# Fitting a helical minibinder to a bacterial ATP-binding protein

A binder for this site has to reconcile two kinds of chemistry. The target, an ATP-binding protein from Actinomycetota (possibly one domain of it), presents a largely helical surface where small and greasy side chains lie among charged ones. Covering the nonpolar parts risks cutting the charges off from water without offering them a partner.

The structures and effects described here are all computed, and none has been confirmed by experiment.

Target sequence: MTCPAERAWCVVVPHQPRGARMARHRLSTELVDTIRPGFLADVVAVLAELVGNSVLHAQPLPGEVIRVAWRHHVEGDTDVVQVRVTDGGGAAPPQVRDTDLDSLDGRGLHIVTALATSWGADRDGLGQSVWAELRAPAGEPTAPPGGATAATDLLARR

Starting binder: SSEIVRKGQAILEKGRRYGPSQEDELRREAYRAIEELRAKGYSLEEIDEVYDVVDEAIDEMYRRSR

Here is the predicted structure of the unmutated complex.
Amino acid sequence: MTCPAERAWCVVVPHQPRGARMARHRLSTELVDTIRPGFLADVVAVLAELVGNSVLHAQPLPGEVIRVAWRHHVEGDTDVVQVRVTDGGGAAPPQVRDTDLDSLDGRGLHIVTALATSWGADRDGLGQSVWAELRAPAGEPTAPPGGATAATDLLARR
Amino acid sequence: SSEIVRKGQAILEKGRRYGPSQEDELRREAYRAIEELRAKGYSLEEIDEVYDVVDEAIDEMYRRSR
């Protein structure tokens, strides 16, 4: 029933810019020895966009917080990381199959779109979540020999 | 480092001139700056200051426009 060894983390941070730093730091600390530095940088960029949108454009959860979660597992020779940010949602919370994501112009998920294999949103009794999944070849957590990722080129073309 | 400080100052200056309709433009410019730092070998810990500046600049941009 369960996938191969999966590690999962969840933190609750303030619904403020300092909460975004806390989430980035925790994710970086927990994954630095697990995935390649270049892939970690891509995951951090996606997290930064998701949390930034939550702080600016969504209501907090009770207690003026948001929930940030991530998971890691390996499929063959591929690292898979999923990131999820949960907040109280906006006035008209988006859904994955709904045009509301397209009509919520202030959300800007350009980094997520450029780097994630897939992403989406869902809602439950606690609030609204936006999630993204990223994939990269597995390897040692060392400085990447190749340098910058292709994501920068994609963003520059836009 | 001085390059991180310089890029952070540029983001703050643009954020003071930009309004909410330019949030996406500021984010794209900032992430381009971050990618340049990554290409030069700066660590994520070193770059975290730039991420902090981006978040604060955009947050202040919205607070100012209310």

The binder has 66 residues and meets the target with its second and third helices. Each candidate is made from the incumbent, the best design so far, and compared with it.

## 1. Tyr51Ile

Tyr51, on the binder's third helix, packs against target Arg24, Val44 and Ala48. If the binder is given Tyr51Ile, it is predicted to bind the target far worse. No reliable pose emerges, perhaps because short, branched isoleucine cannot span the surface the ring covers. Tyrosine stays.

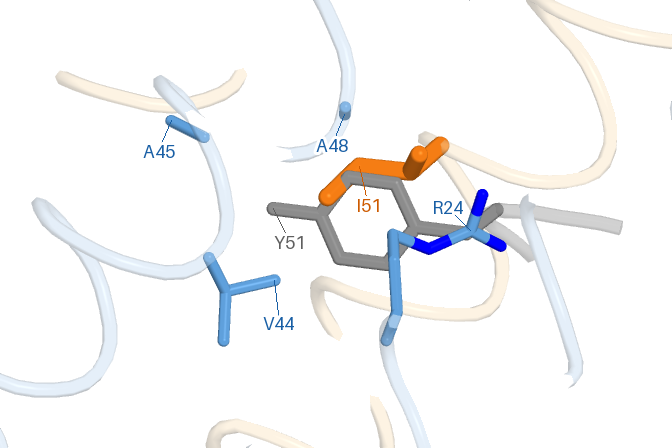
Tyr51Ile beside target Arg24, Val44, Ala45 and Ala48, with the old side chain gray, the new one orange and target residues blue. Throughout, dashed lines are the polar contacts of just the one model drawn; the text follows the consensus of the predictions, so the two can differ.

## 2. Tyr51Phe

This edit keeps the ring that touches those three target residues and removes only its hydroxyl. With Tyr51Phe, the predicted association seems to deteriorate sharply. Phenylalanine still meets target Arg24 and Val44 but loses Ala48. The pose shifts, and binder Arg38 loses its hydrogen bond to the backbone of target Gly38. Tyrosine's full length or polar tip apparently matters, and it stays.

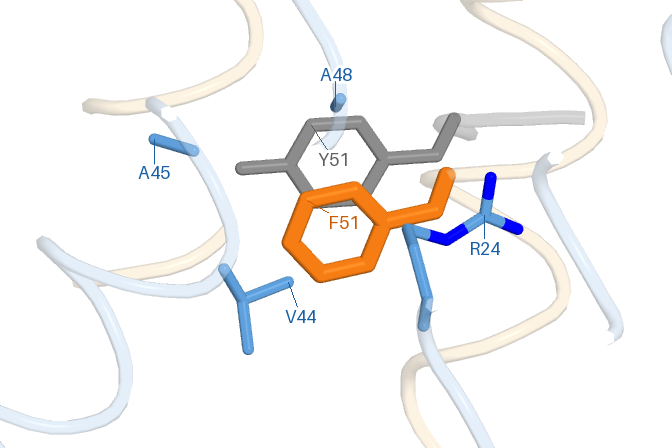
Tyr51Phe with target Arg24, Val44, Ala45 and Ala48.

## 3. Arg38Leu

Arg38, on the binder's second helix, packs on target Ala41, forms a salt bridge with Asp42 and hydrogen-bonds to the Gly38 backbone. With Arg38Leu, the binder likely ranks below the incumbent. Leucine keeps only the Ala41 contact, suggesting that arginine's charged head contributes something a hydrocarbon cannot. The edit is dropped.

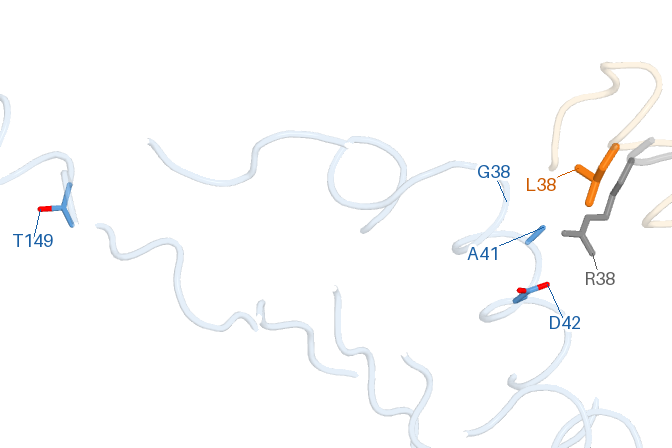
Arg38Leu with target Gly38, Ala41 and Asp42.

## 4. Asp24Asn and Arg38Lys

Both edits fall on the second helix, where binder Asp24 rests against target His110 and binder Arg38 engages target Gly38, Ala41 and Asp42. Given this pair, the binder is expected to bind far worse. Asn24 only grazes target Arg107 and Gly108, while Lys38 keeps the packing and salt bridge but lacks the backbone hydrogen bond. Either loss could be responsible, and neither edit is kept.

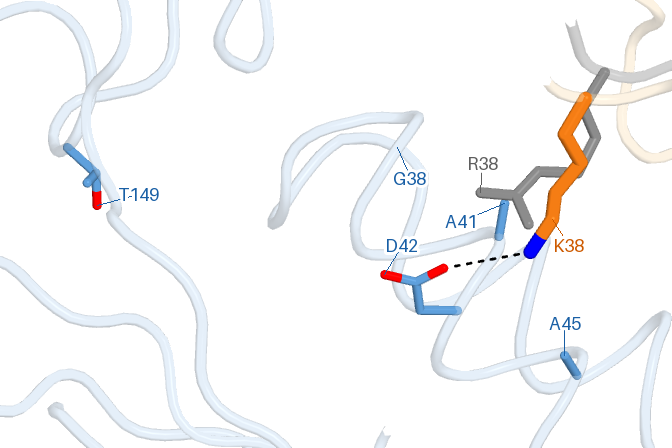
Arg38Lys with target Gly38, Ala41, Asp42 and Ala45.

## 5. Tyr62Thr

Near the end of the third helix, binder Tyr62 lies against target Leu56 and His57. With Tyr62Thr, the modelled association seems to weaken. Threonine reaches only Leu56. Binder Glu23 gains packing on target Leu56 and binder Asp48 a hydrogen bond to target His25, but these apparently do not make up for the ring. Tyrosine remains.

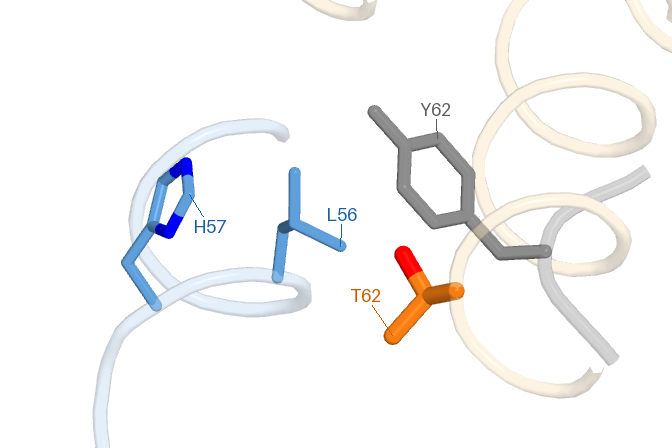
Tyr62Thr with target Leu56 and His57.

## 6. Ala39Pro

Binder Ala39, late in the second helix, has no lasting contact with the target. With Ala39Pro, the binder is predicted to rank below the incumbent. Proline makes no lasting contact either, yet the pose moves and binder Leu44 leaves target Ala41. Lacking a backbone amide hydrogen, proline may distort the helix and displace its neighbors. Alanine stays.

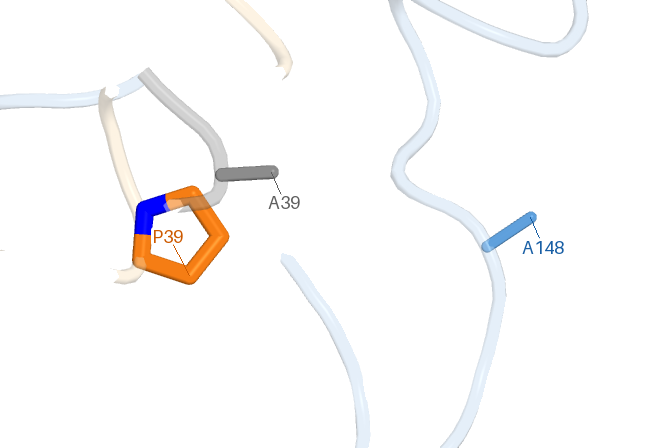
Ala39Pro with target Ala148.

## 7. Glu35Gln

Binder Glu35, also on the second helix, has no regular partner on the target. If the binder is given Glu35Gln, it is predicted to bind better. Glutamine finds no partner either, so the contacts do not explain the gain. Removing a negative charge might ease repulsion from target acids such as Asp42. This candidate becomes the incumbent.

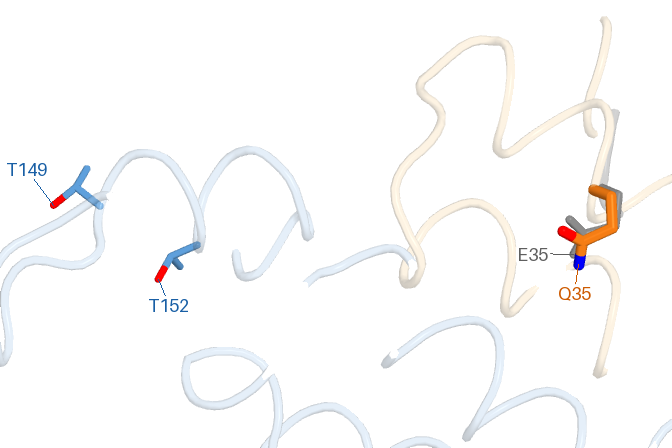
Glu35Gln with target Thr149 and Thr152.

## 8. Asp24Phe

In the new incumbent, binder Asp24 hydrogen-bonds to the backbone of target Arg107 and Gly108 and packs against Arg107 and His110. With Asp24Phe, the computed association seems to deteriorate. The ring merely brushes target Asn53, His57 and Gly108. In this pose, it probably gives up polar bonds without finding useful packing. Aspartate is retained.

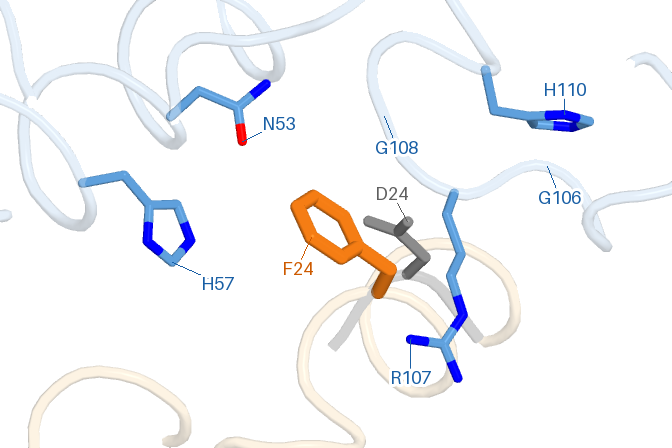
Asp24Phe with target Asn53, His57, Arg107, Gly108 and His110.

## 9. Arg27Gly

Arg27, on the binder's second helix, makes only glancing contact with target Gly52, Asn53 and Leu56. With Arg27Gly, the binder likely ranks far below the incumbent. No dependable pose is found. Such light contacts hardly explain this, though glycine both removes the side chain and tends to loosen helices. Arginine stays.

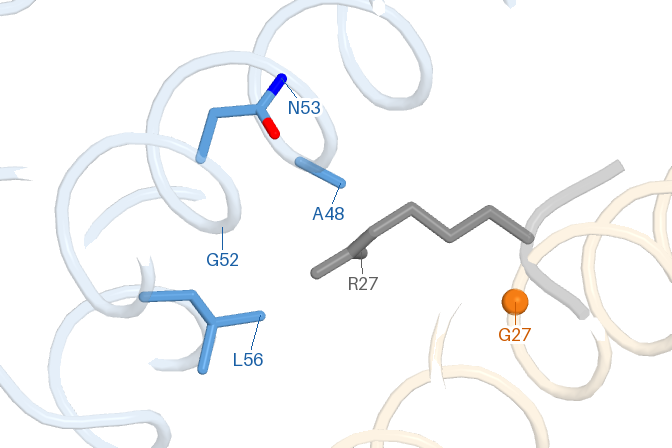
Arg27Gly with target Gly52, Asn53 and Leu56.

## 10. Tyr31Arg

One turn along, binder Tyr31 packs against target Ala45 and Ile111. Given Tyr31Arg, the binder is predicted to bind better. Arginine keeps the Ile111 contact and forms a salt bridge with target Glu49. The pose shifts, bringing binder Glu56 onto target Pro17, while binder Asp24 loses its bond to target Gly108 and binder Arg28 leaves target His110.

A flexible polar side chain may suit this partly acidic spot better than a ring, though the salt bridge need not be the cause. The incumbent now carries Gln35 and Arg31.

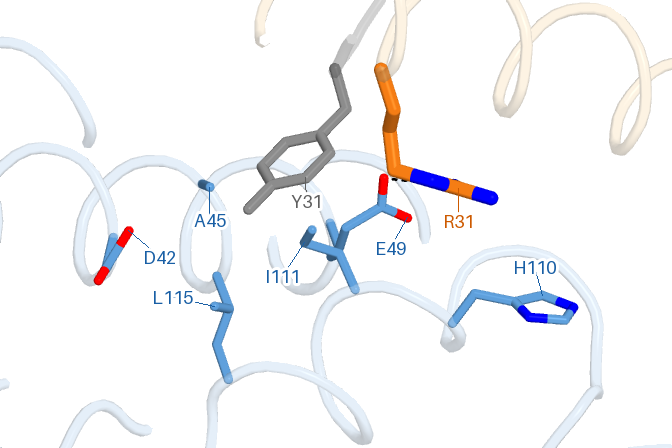
Tyr31Arg with target Ala45, Glu49, His110 and Ile111.

## 11. Val5Ala and Ile58Leu

Binder Val5, on the first helix, makes no sustained target contact, while Ile58, on the third, packs on target Leu56. With both edits, the predicted association seems to improve. Ala5 remains out of contact and Leu58 meets the same leucine. Both replace beta-branched residues with better helix formers, which may steady the binder, but their contributions cannot be separated. Both join the incumbent.

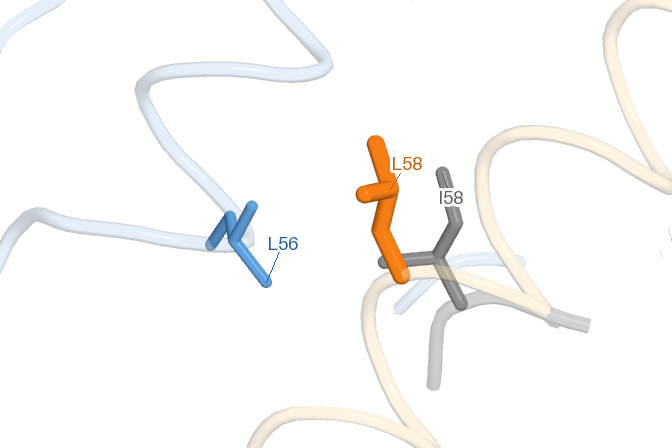
Ile58Leu with target Leu56.

## 12. Asp52Asn

On the third helix, binder Asp52 packs against target Arg21 and pairs with its charge. With Asp52Asn, the binder likely ranks alongside the incumbent. Asparagine preserves the packing, and binder Glu49 takes up a salt bridge with target Arg21, plausibly replacing the lost one. The incumbent keeps aspartate.

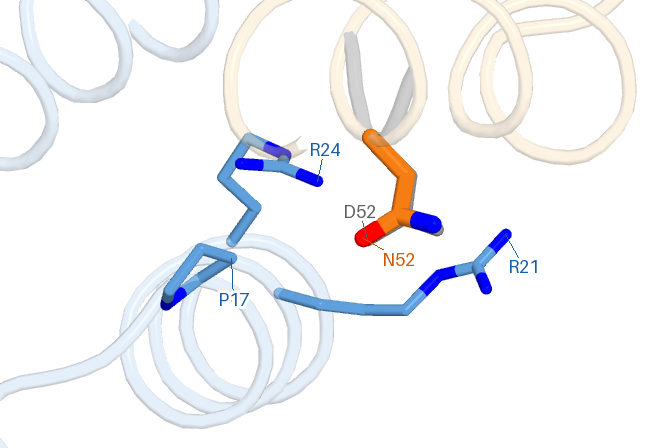
Asp52Asn with target Pro17, Arg21 and Arg24.

## 13. Arg27Trp

Binder Arg27 now forms a hydrogen bond with target Asn53. If the binder is given Arg27Trp, it is predicted to bind far worse. Tryptophan packs on target Ala48, Glu49 and Ile111, and the pose shifts. Binder Asp24 gains contact with target His110, and binder Asp52 a salt bridge with target Arg24.

New contacts need not mean a better fit. Together with the glycine result, this suggests that the position favors a long, slender polar side chain. Arginine stays.

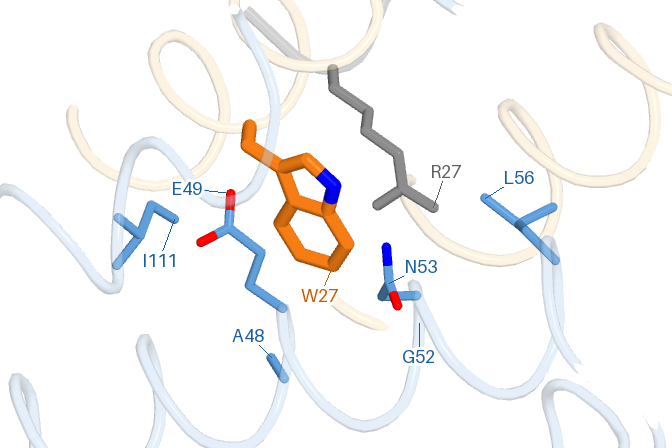
Arg27Trp with target Ala48, Glu49, Asn53 and Ile111.

## 14. Arg31Asn

Binder Arg31 pairs with target Glu49 and packs on Ile111. With Arg31Asn, the modelled association seems to hold. Asparagine keeps Ile111 and gives up the salt bridge, while binder Asp52 gains one with target Arg24. The Glu49 pairing thus looks dispensable, and the earlier gain may owe more to replacing tyrosine with a more polar residue. Arginine remains in the incumbent.

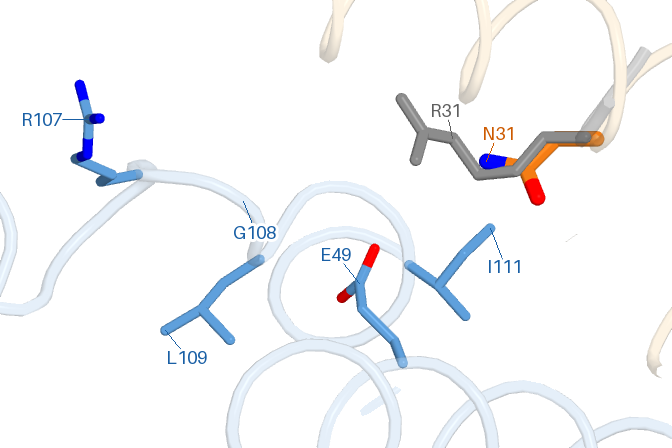
Arg31Asn with target Glu49 and Ile111.

## 15. Arg27Pro and Tyr51Ala

Binder Arg27 bonds to target Asn53, and binder Tyr51 covers target Arg24, Val44 and Ala48. With these two edits, the binder likely ranks far below the incumbent. The prediction settles on no credible pose. Proline may break the second helix and alanine strips the ring from the third, so either could suffice. Neither is kept.

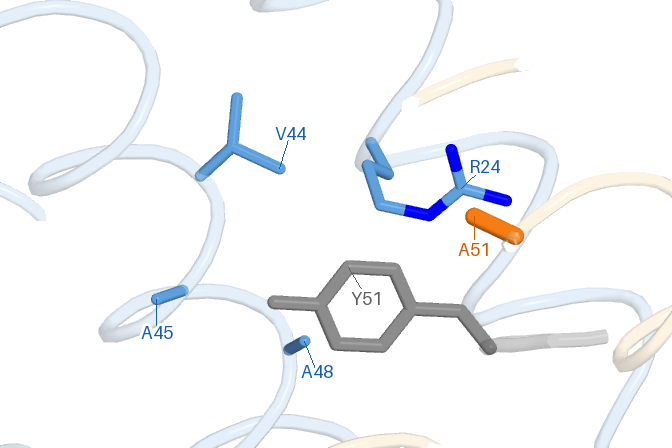
Tyr51Ala with target Arg24, Val44, Ala45 and Ala48.

## 16. Asp24Arg

In the present incumbent, binder Asp24 no longer touches the target consistently. Given Asp24Arg, the binder is expected to bind about as well as before. Arginine finds no stable partner either. The position's earlier sensitivity may have belonged to the earlier pose, where aspartate met the target. The incumbent is unchanged.

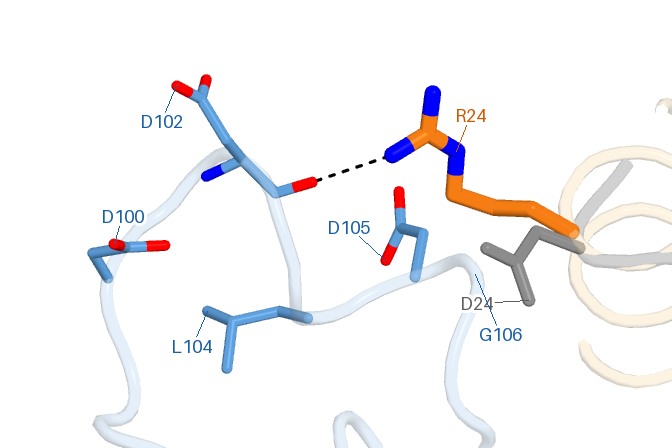
Asp24Arg with target Asp100, Asp102, Leu104 and Asp105.

## 17. Arg28Tyr

Binder Arg28, on the second helix, just brushes target Leu104. With Arg28Tyr, the predicted association seems to hold. Tyrosine packs on Leu104, but this contact may be too peripheral to matter. The edit is not carried forward.

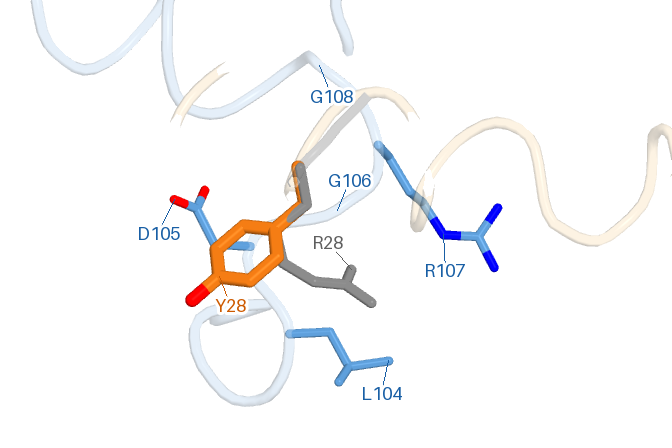
Arg28Tyr with target Leu104, Asp105, Gly106, Arg107 and Gly108.

## What this target wants from a binder

The best design is candidate 11, carrying Val5Ala, Tyr31Arg, Glu35Gln and Ile58Leu. It is predicted to bind far better than the starting binder, through a confidently modelled interface.

Final binder: SSEIARKGQAILEKGRRYGPSQEDELRREARRAIQELRAKGYSLEEIDEVYDVVDEALDEMYRRSR

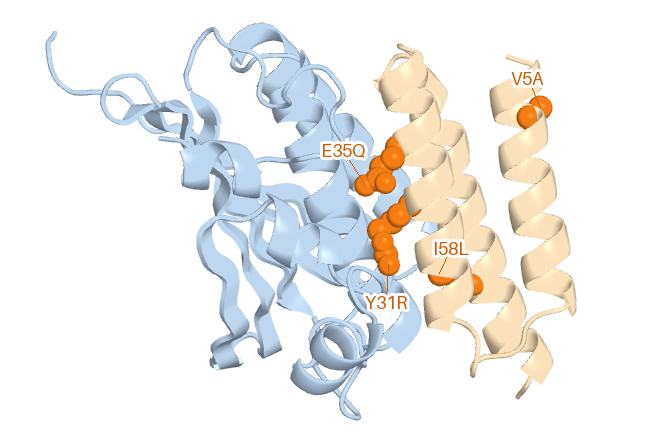
The final complex, with the target pale blue, the binder pale orange and side chains that differ from the start shown as orange spheres.

On the binder's third helix, the predictions favor tyrosine at 51, against target Arg24, Val44 and Ala48, where even phenylalanine falls far short. They also favor a ring at 62, over target Leu56 and His57. Binder Leu44 and Leu58 supply further nonpolar packing. Binder Asp48, Asp52 and Asp55 answer target Arg21 and Arg24, although the charge at 52 appears replaceable.

On the second helix, the predictions favor arginine at 27, facing target Asn53, and at 38, facing target Asp42. They prefer arginine or asparagine to tyrosine at 31, beside target Ile111, and glutamine to glutamate at 35. In the final pose, binder positions 24 and 28 tolerate the changes tried.

The predictions argue against proline or glycine in the contacting helices, against shrinking either interface tyrosine, and against trading a well-placed polar side chain for hydrophobic bulk.